# Variants of an antibody Fv against a bacterial mRNA interferase

The target is a bacterial mRNA interferase with the sequence: MNIKRGEVWLAALDPTIGSEIQKTRPVIVVSNDINNANNSVVSVIPITSNVTRILSFEVFIPAGVASLTKDSKAKTDQIRTLDKSRLVKRYGALPAVYTQQLNTALKLHLALP

The starting Fv, numbered sequentially along each chain, is: VH: QVQLQESGPGLVKPSETLSLTCTVSGFSISDDYWHWVRQAPGKGLEWLGVIFSPRYTHYNTPFTSRLTISVDTSKNQFSLKLSSVTAADTAVYYCARGGVELPDHWGQGTLVTVSS VL: EIVLTQSPDFQSVTPKEKVTITCRASQSIEALLHWYQQKPDQSPKLLIKHGKKLESGIPSRFSGSGSGTDFTLTINSLEAEDAATYYCQQSVSLSPTFGQGTKLEIK

The predicted pose of the binder on its target:
Amino acid sequence: MNIKRGEVWLAALDPTIGSEIQKTRPVIVVSNDINNANNSVVSVIPITSNVTRILSFEVFIPAGVASLTKDSKAKTDQIRTLDKSRLVKRYGALPAVYTQQLNTALKLHLALP
Amino acid sequence: QVQLQESGPGLVKPSETLSLTCTVSGFSISDDYWHWVRQAPGKGLEWLGVIFSPRYTHYNTPFTSRLTISVDTSKNQFSLKLSSVTAADTAVYYCARGGVELPDHWGQGTLVTVSS
Amino acid sequence: EIVLTQSPDFQSVTPKEKVTITCRASQSIEALLHWYQQKPDQSPKLLIKHGKKLESGIPSRFSGSGSGTDFTLTINSLEAEDAATYYCQQSVSLSPTFGQGTKLEIK
């Protein structure tokens, strides 16, 4: 399985607890490609089509980007480790402009410079 | 409503440094991406660079050796410094707000002439 | 570098006509194309983002279409105030680029 940073994959997220994003949803791989090539786990950010409110550490992604059919947002506050077996189907890769917005949103959420 | 206003000298000598400041009101400079774009007289638009301080700075490739964009959060301002200017750097300079993807709120622009 | 080529460079138009401006990208930019209007001595104004999303406050006579490499800006019933230069801009790369512009003048 060839998984790269910036790719959008459909992923099985359950089981979950409380306010954790659940079900099977698109996720963005954000772990580095050395990890992605050599380890059994990846770090991902879930995507939701609920775009009623976009917070400063969330990233809006318009429909048609990376094969998403709806206007969506990435929620960096829901960053999560997944076993690669949870990744079911590759949707595509984010254009660099969205990967960079995601990098900035991650830094903001995690209080990194 | 966010407002942006460019300020700085309208005339700069060749080989010197062009220095401009954009004053932002109605929005915190720490919370978004801020752009510089220029337009030579009678020509099209040329994107120079963007900052989301301190997390992200990116310059258009031809300018990487000469351009510095910086932020002063205490004054809610960001600035442009372009070193070693020539007549080719004569342009209207715009500051703008927007996500990294597109500048959507623009200042009025300020003409800078590079001339001896 | 992604090159955007607009057509025509210049067009003299009559009020109430339908006007079409095209923008062609040197490679696919998906739906990440935006249109700006610039009147003389003014800053650019965003009209349309993401190929077809009309910005708030922009008259409905403006519309955008296309994806991939071929995009169109349409003014369905031109008004005198629409005399301006129009630019397309791509945002698929980290360094946005603009088309060379299309100038519309009223006959």

All structures here, and all verdicts on whether a change strengthens or weakens binding, are computed rather than measured.

## 1. Heavy-chain Tyr33 with light-chain Val92 and Leu94

The starting design is the first reference. This variant has asparagine in place of heavy-chain Tyr33, methionine in place of light-chain Val92 and valine in place of light-chain Leu94. The tyrosine lies against target Thr104 and hydrogen-bonds to it, Val92 touches target Pro95, and Leu94 meets target Ala96 and Gln100.

Predicted affinity for the combination is compromised. The variant cannot be placed reliably on the target, so its contacts are unknown, and the loss cannot be assigned to any one change.

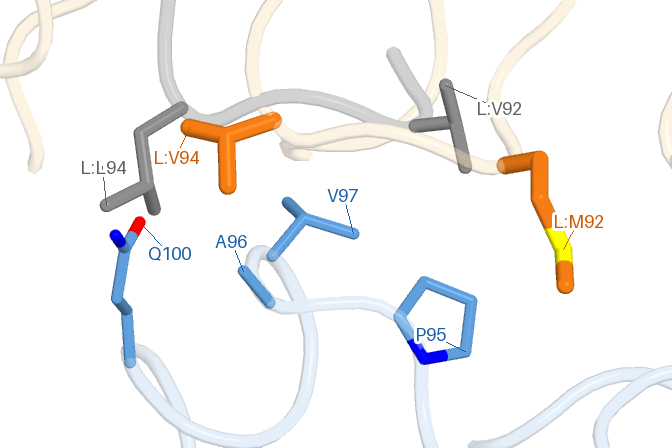
Valine in place of light-chain Leu94 and methionine in place of light-chain Val92 near target Pro95, Ala96, Val97 and Gln100, with old side chains gray, new ones orange and target residues blue. Dashes in these pictures mark polar contacts in a single prediction; only those that persist from model to model count as bonds in the text.

## 2. Heavy-chain Tyr56

Valine stands in place of heavy-chain Tyr56, a CDR-H2 residue that rests on Gln100 in a target helix.

The computed effect is unfavorable for binding. No dependable binding geometry emerges, but a short, branched side chain probably cannot cover the glutamine as an aromatic ring does.

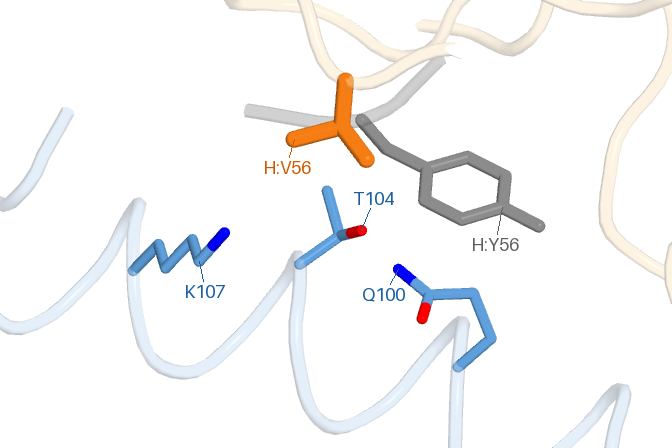
Valine in place of heavy-chain Tyr56, overlaid on the reference pose beside target Gln100, Thr104 and Lys107.

## 3. Heavy-chain Tyr33

Phenylalanine in place of heavy-chain Tyr33 removes only the hydroxyl from the CDR-H1 residue that touches and hydrogen-bonds to target Thr104.

According to the structural model, this decreases binding. The variant's position on the target is uncertain, but since the ring is retained, the result suggests that the hydrogen bond matters.

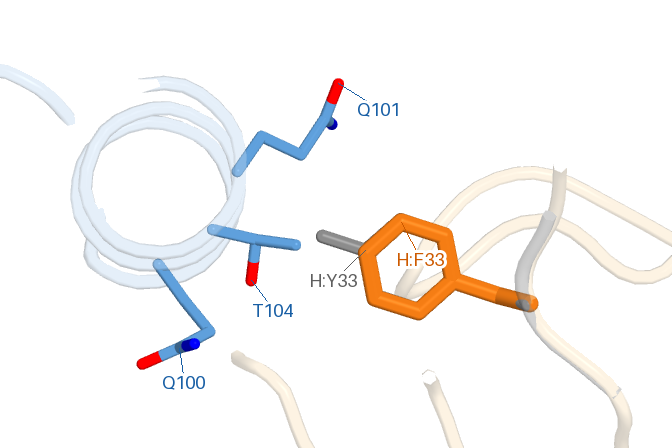
Phenylalanine in place of heavy-chain Tyr33, overlaid on the reference pose beside target Gln100, Gln101 and Thr104.

## 4. Heavy-chain Phe52 and Tyr56 with light-chain His50

This variant has leucine in place of heavy-chain Phe52, serine in place of heavy-chain Tyr56 and leucine in place of light-chain His50. The original rings contact target Thr104, Gln100 and Pro62, respectively.

Expected affinity is reduced, and the complex is too uncertain to show new contacts. Losing three flat surfaces could plausibly loosen the fit, although their contributions cannot be separated.

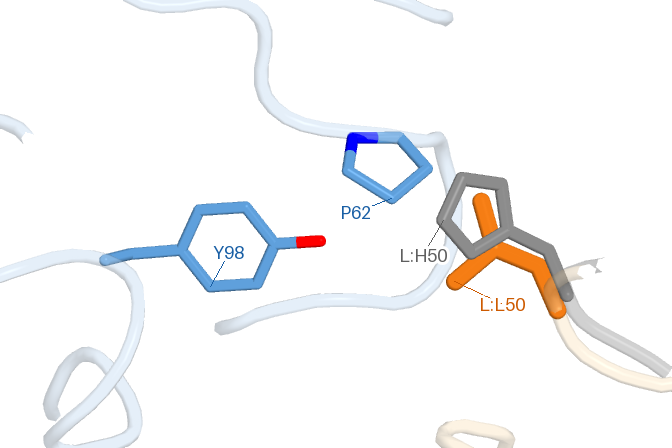
Leucine in place of light-chain His50, overlaid on the reference pose beside target Pro62 and Tyr98.

## 5. Heavy-chain Pro54

Glycine is put in place of heavy-chain Pro54, which sits in CDR-H2 against the target's last residue, Pro113.

The modelled effect on binding is unfavorable, and the starting design remains the reference. With no trustworthy pose, the cause can only be inferred: glycine removes a small nonpolar surface and frees a backbone that proline restrains.

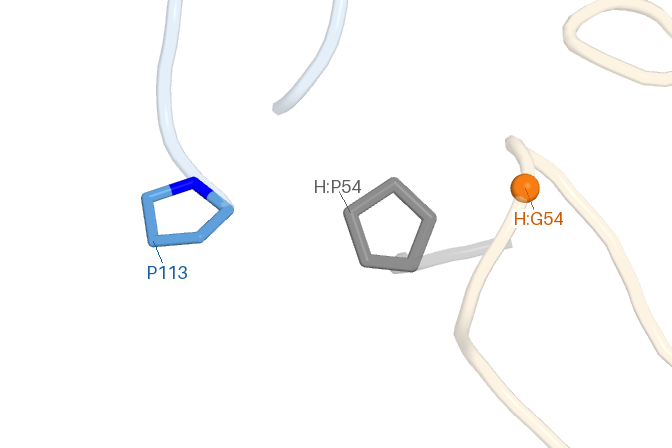
Glycine in place of heavy-chain Pro54, overlaid on the reference pose beside target Pro113.

## 6. Heavy-chain Val100

Leucine stands in place of heavy-chain Val100, a CDR-H3 residue whose contact is with target Gln101.

In the structural model, this greatly increases binding, and the variant becomes the reference. Leucine reaches target Val97 and Gln100 as well as Gln101, so its extra length probably fills space along the helix that valine leaves open. Elsewhere, heavy-chain Asp31 now meets target Leu108, and heavy-chain Glu101 settles against target Tyr98. Heavy-chain Arg55 leaves target Thr104 and gains a hydrogen bond to the backbone of target Leu112.

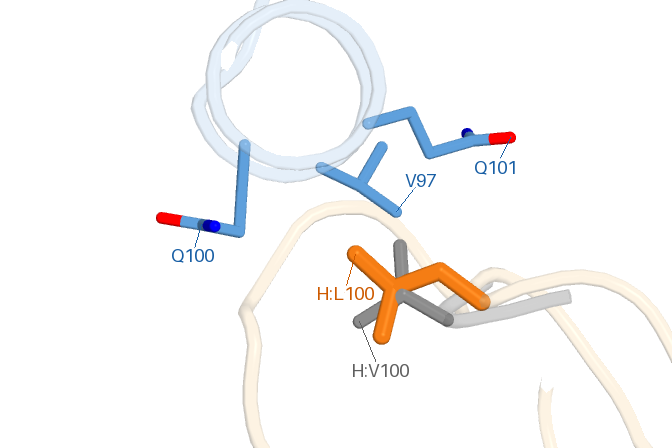
Leucine in place of heavy-chain Val100, with target Val97, Gln100 and Gln101.

## 7. Heavy-chain Pro54

This variant has isoleucine in place of heavy-chain Pro54, which in the current reference only grazes target Pro113.

Predicted affinity is compromised. Isoleucine makes fuller contact with Pro113, but heavy-chain Asp31 loses target Leu108. Since glycine also fares worse here, proline may matter more for shaping the loop than for touching the target.

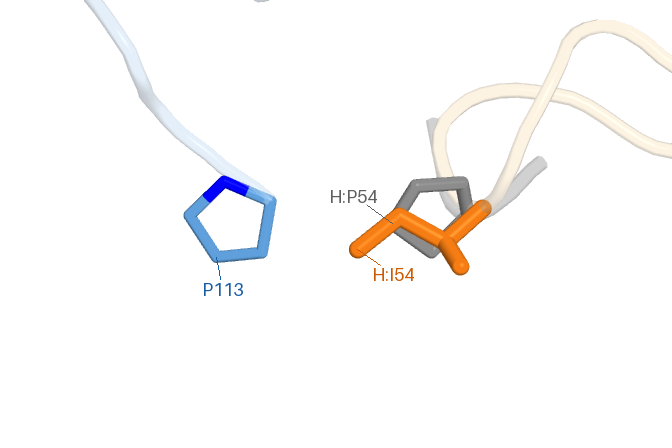
Isoleucine in place of heavy-chain Pro54, with target Pro113.

## 8. Heavy-chain Tyr33

Glutamine is put in place of heavy-chain Tyr33, which still lies against target Thr104 and hydrogen-bonds to it.

The computed effect is strongly unfavorable for binding, and no reliable complex is obtained. Glutamine can form hydrogen bonds but has no ring, whereas phenylalanine has the ring without the hydroxyl. The site appears to need both.

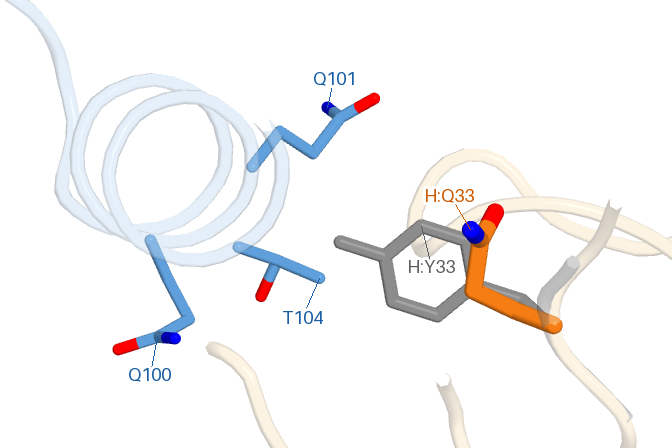
Glutamine in place of heavy-chain Tyr33, overlaid on the reference pose beside target Gln100, Gln101 and Thr104.

## 9. Heavy-chain Tyr56

Leucine stands in place of heavy-chain Tyr56, the residue covering target Gln100.

According to the model, binding decreases sharply, and the placement of the Fv becomes uncertain. Neither leucine nor valine substitutes for tyrosine, which suggests that hydrophobicity alone is insufficient. Whether the ring or the hydroxyl matters more is unresolved.

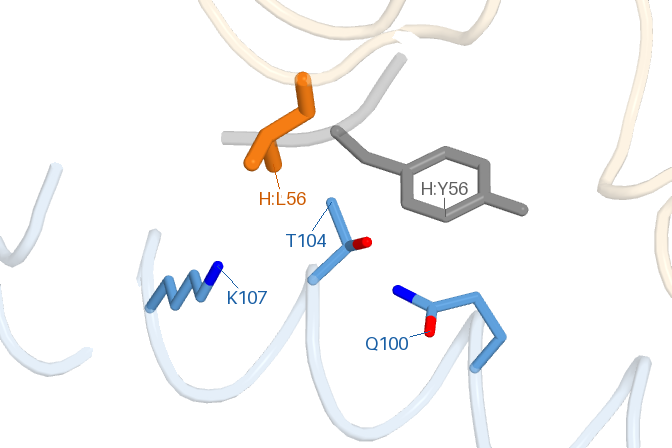
Leucine in place of heavy-chain Tyr56, overlaid on the reference pose beside target Gln100, Thr104 and Lys107.

## 10. Heavy-chain Glu101

This variant has serine in place of heavy-chain Glu101. The CDR-H3 glutamate lies along target Val97 and Tyr98 and hydrogen-bonds to the latter.

Expected affinity is severely compromised. The new contacts cannot be established, but serine is uncharged and probably too short to reach the tyrosine.

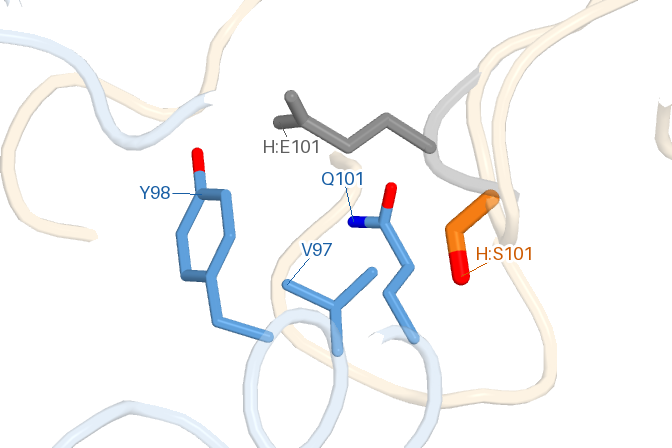
Serine in place of heavy-chain Glu101, overlaid on the reference pose beside target Val97, Tyr98 and Gln101.

## 11. Light-chain Ser91

Arginine is put in place of light-chain Ser91, a CDR-L3 residue in marginal contact with target Val97.

The predicted effect is unfavorable for binding. Arginine presses against Val97, while heavy-chain Glu101 loses its own contact with that residue. A bulky side chain here may crowd the neighboring CDR-H3.

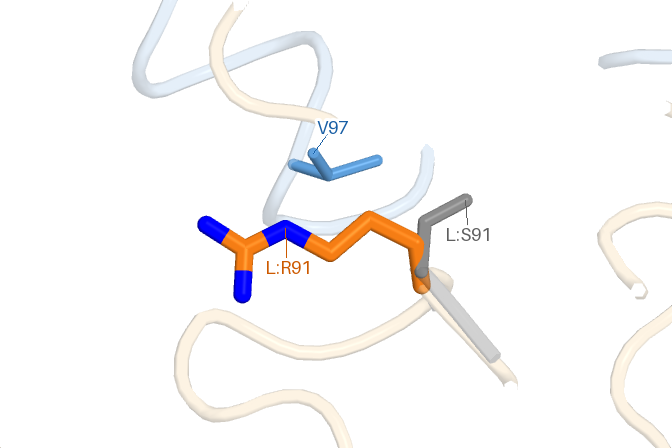
Arginine in place of light-chain Ser91, with target Val97.

## 12. Light-chain Val92

Tyrosine stands in place of light-chain Val92, which touches Pro95 in a target loop.

The structural model indicates increased binding, and this variant becomes the reference. The partner is still Pro95, so no new contact explains the gain. Aromatic rings often stack well against proline, and a better fit of that kind is plausible.

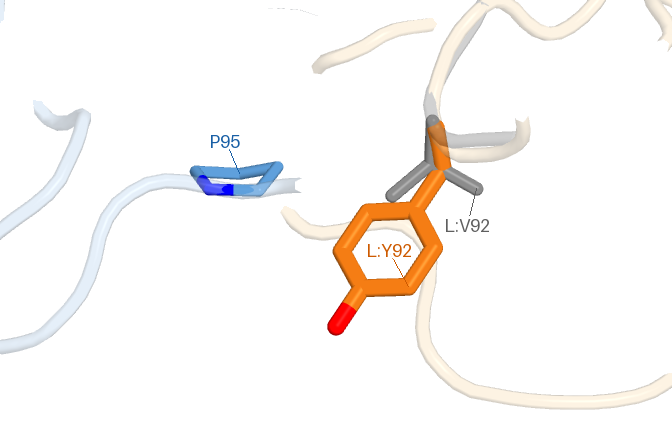
Tyrosine in place of light-chain Val92, with target Pro95.

## 13. Heavy-chain Tyr33 and Leu100 with light-chain Glu30

This variant has glutamine in place of heavy-chain Tyr33, isoleucine in place of heavy-chain Leu100 and asparagine in place of light-chain Glu30. The tyrosine bonds to target Thr104, the leucine spans target Val97, Gln100 and Gln101, and the glutamate just brushes target Val65 and Pro95.

Computed affinity is greatly reduced, with no credible pose to inspect. The glutamine is very damaging alone in variant 8 and could account for the result, so little can be concluded about the other two changes.

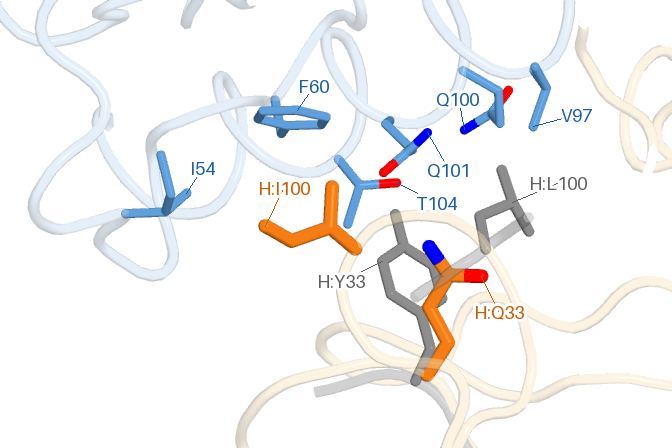
Isoleucine in place of heavy-chain Leu100 and glutamine in place of heavy-chain Tyr33, overlaid on the reference pose near target Phe60, Val97, Gln100, Gln101 and Thr104.

## 14. Heavy-chain Gly99 with light-chain Ala31 and Ser91

Here arginine stands in place of heavy-chain Gly99, proline in place of light-chain Ala31 and glycine in place of light-chain Ser91. Neither Gly99 nor Ala31 touches the target consistently, and Ser91 only skims target Val97.

The modelled effect is favorable for binding, and all three changes pass into the reference. Arginine lies against Phe60 on a target strand, proline meets Gly64 and Val65 in a target loop, and glycine remains at the fringe of Val97. Target Gln101 gains a contact with heavy-chain Tyr33 and a hydrogen bond with heavy-chain Glu101, while the backbone hydrogen bond between heavy-chain Arg55 and target Lys107 is lost.

The wider footprint is a likely reason, since arginine pairs well with aromatic rings and proline offers a rigid nonpolar surface. No variant isolates any of these changes, however, so the credit belongs to the set.

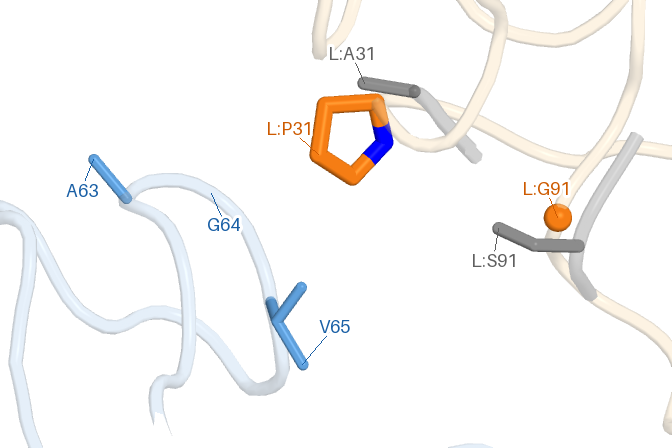
Proline in place of light-chain Ala31 and glycine in place of light-chain Ser91, with target Ala63, Gly64 and Val65.

## 15. Heavy-chain Phe52, Arg55 and Glu101

The heavy chain receives glutamine in place of Phe52, leucine in place of Arg55 and aspartate in place of Glu101. Phe52 touches target Thr104, and Arg55 contacts target Lys107 and Leu108 and bonds to the backbone of target Leu112. Glu101 hydrogen-bonds to target Tyr98 and Gln101.

Predicted affinity is compromised. Glutamine still touches Thr104, leucine meets Thr104, Lys107 and Leu108, and aspartate contacts only target Val97. Heavy-chain Asp31 and Tyr33 also lose their packing against target Leu108 and Thr104, respectively. The hydrogen bonds of Arg55 and Glu101 are gone, which may explain the decline, though no single change can be blamed.

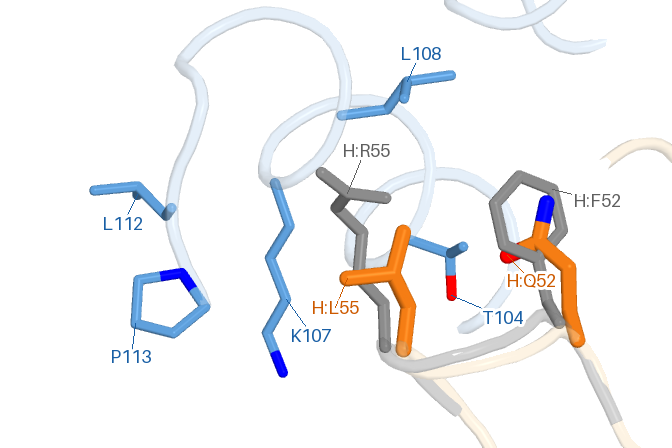
Leucine in place of heavy-chain Arg55 and glutamine in place of heavy-chain Phe52, with target Thr104, Lys107, Leu108, Leu112 and Pro113.

## 16. Heavy-chain Glu101 with light-chain Glu30 and Lys53

This variant has glutamine in place of heavy-chain Glu101, tyrosine in place of light-chain Glu30 and arginine in place of light-chain Lys53. Glu101 bonds to target Tyr98 and Gln101, Glu30 has no lasting contact, and Lys53 forms a salt bridge with target Asp71.

According to the structural model, binding decreases greatly, and the reference is kept. Arginine preserves the salt bridge and tyrosine finds no stable partner, while glutamine touches target Val97 and makes neither hydrogen bond. Loss of the heavy-chain carboxylate is the likeliest cause, in keeping with variants 10 and 15, although this change is not tested alone.

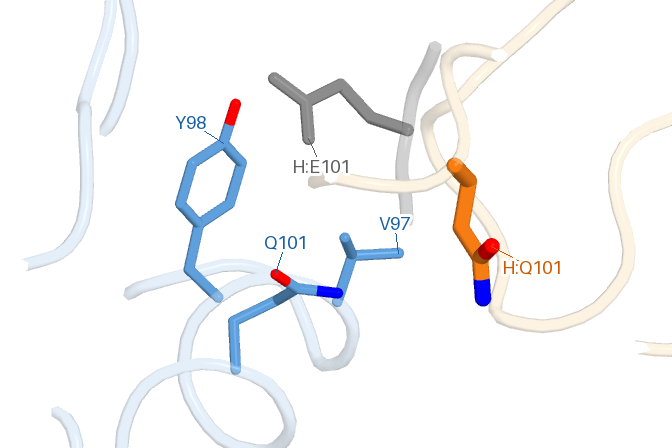
Glutamine in place of heavy-chain Glu101, with target Val97, Tyr98 and Gln101.

## The resulting design and what the predictions favor

Variant 14 is the best design overall and is predicted to bind far better than the start, through a confidently modelled interface. It carries heavy-chain Arg99 and Leu100 and light-chain Pro31, Gly91 and Tyr92.

Its sequence is: VH: QVQLQESGPGLVKPSETLSLTCTVSGFSISDDYWHWVRQAPGKGLEWLGVIFSPRYTHYNTPFTSRLTISVDTSKNQFSLKLSSVTAADTAVYYCARGRLELPDHWGQGTLVTVSS VL: EIVLTQSPDFQSVTPKEKVTITCRASQSIEPLLHWYQQKPDQSPKLLIKHGKKLESGIPSRFSGSGSGTDFTLTINSLEAEDAATYYCQQGYSLSPTFGQGTKLEIK

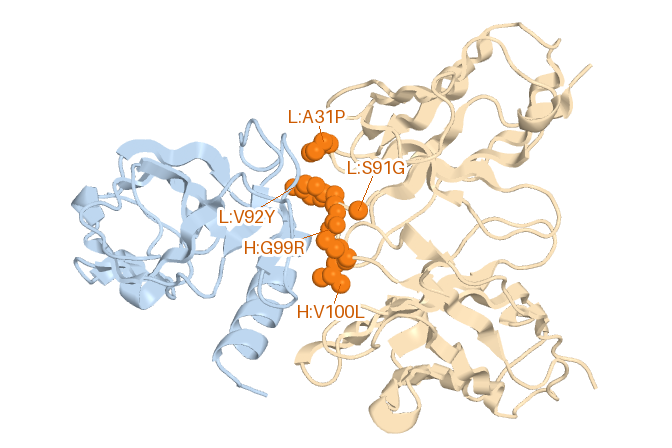
The whole final complex, with the target pale blue, the Fv pale orange and the side chains that differ from the start as orange spheres.

The predictions favor a binder that covers the target's helical surface from Ala96 to Leu108 with close packing and well-placed hydrogen bonds. On the heavy chain, the best-supported choices are tyrosine at 33 for target Thr104, tyrosine at 56 for target Gln100, leucine at 100 against target Gln100 and Gln101, and glutamate at 101 for target Tyr98 and Gln101. Proline is preferred at heavy-chain 54, probably for loop shape, and tyrosine at light-chain 92 against target Pro95.

Heavy-chain Arg99 and light-chain Pro31 and Gly91 are favored as a group, which extends the interface toward target Phe60, Gly64 and Val65. Heavy-chain Phe52 and Arg55 and light-chain His50 and Leu94 add further contacts, and light-chain Lys53 supplies a positive charge for target Asp71, but these positions are varied only in combination.

The predictions disfavor trading the two heavy-chain tyrosines for smaller side chains, shortening or neutralizing heavy-chain Glu101, and placing a residue as large as arginine at light-chain 91. An added contact is not sufficient in itself: in variants 7 and 11, it comes with the loss of another residue's contact and with weaker predicted binding.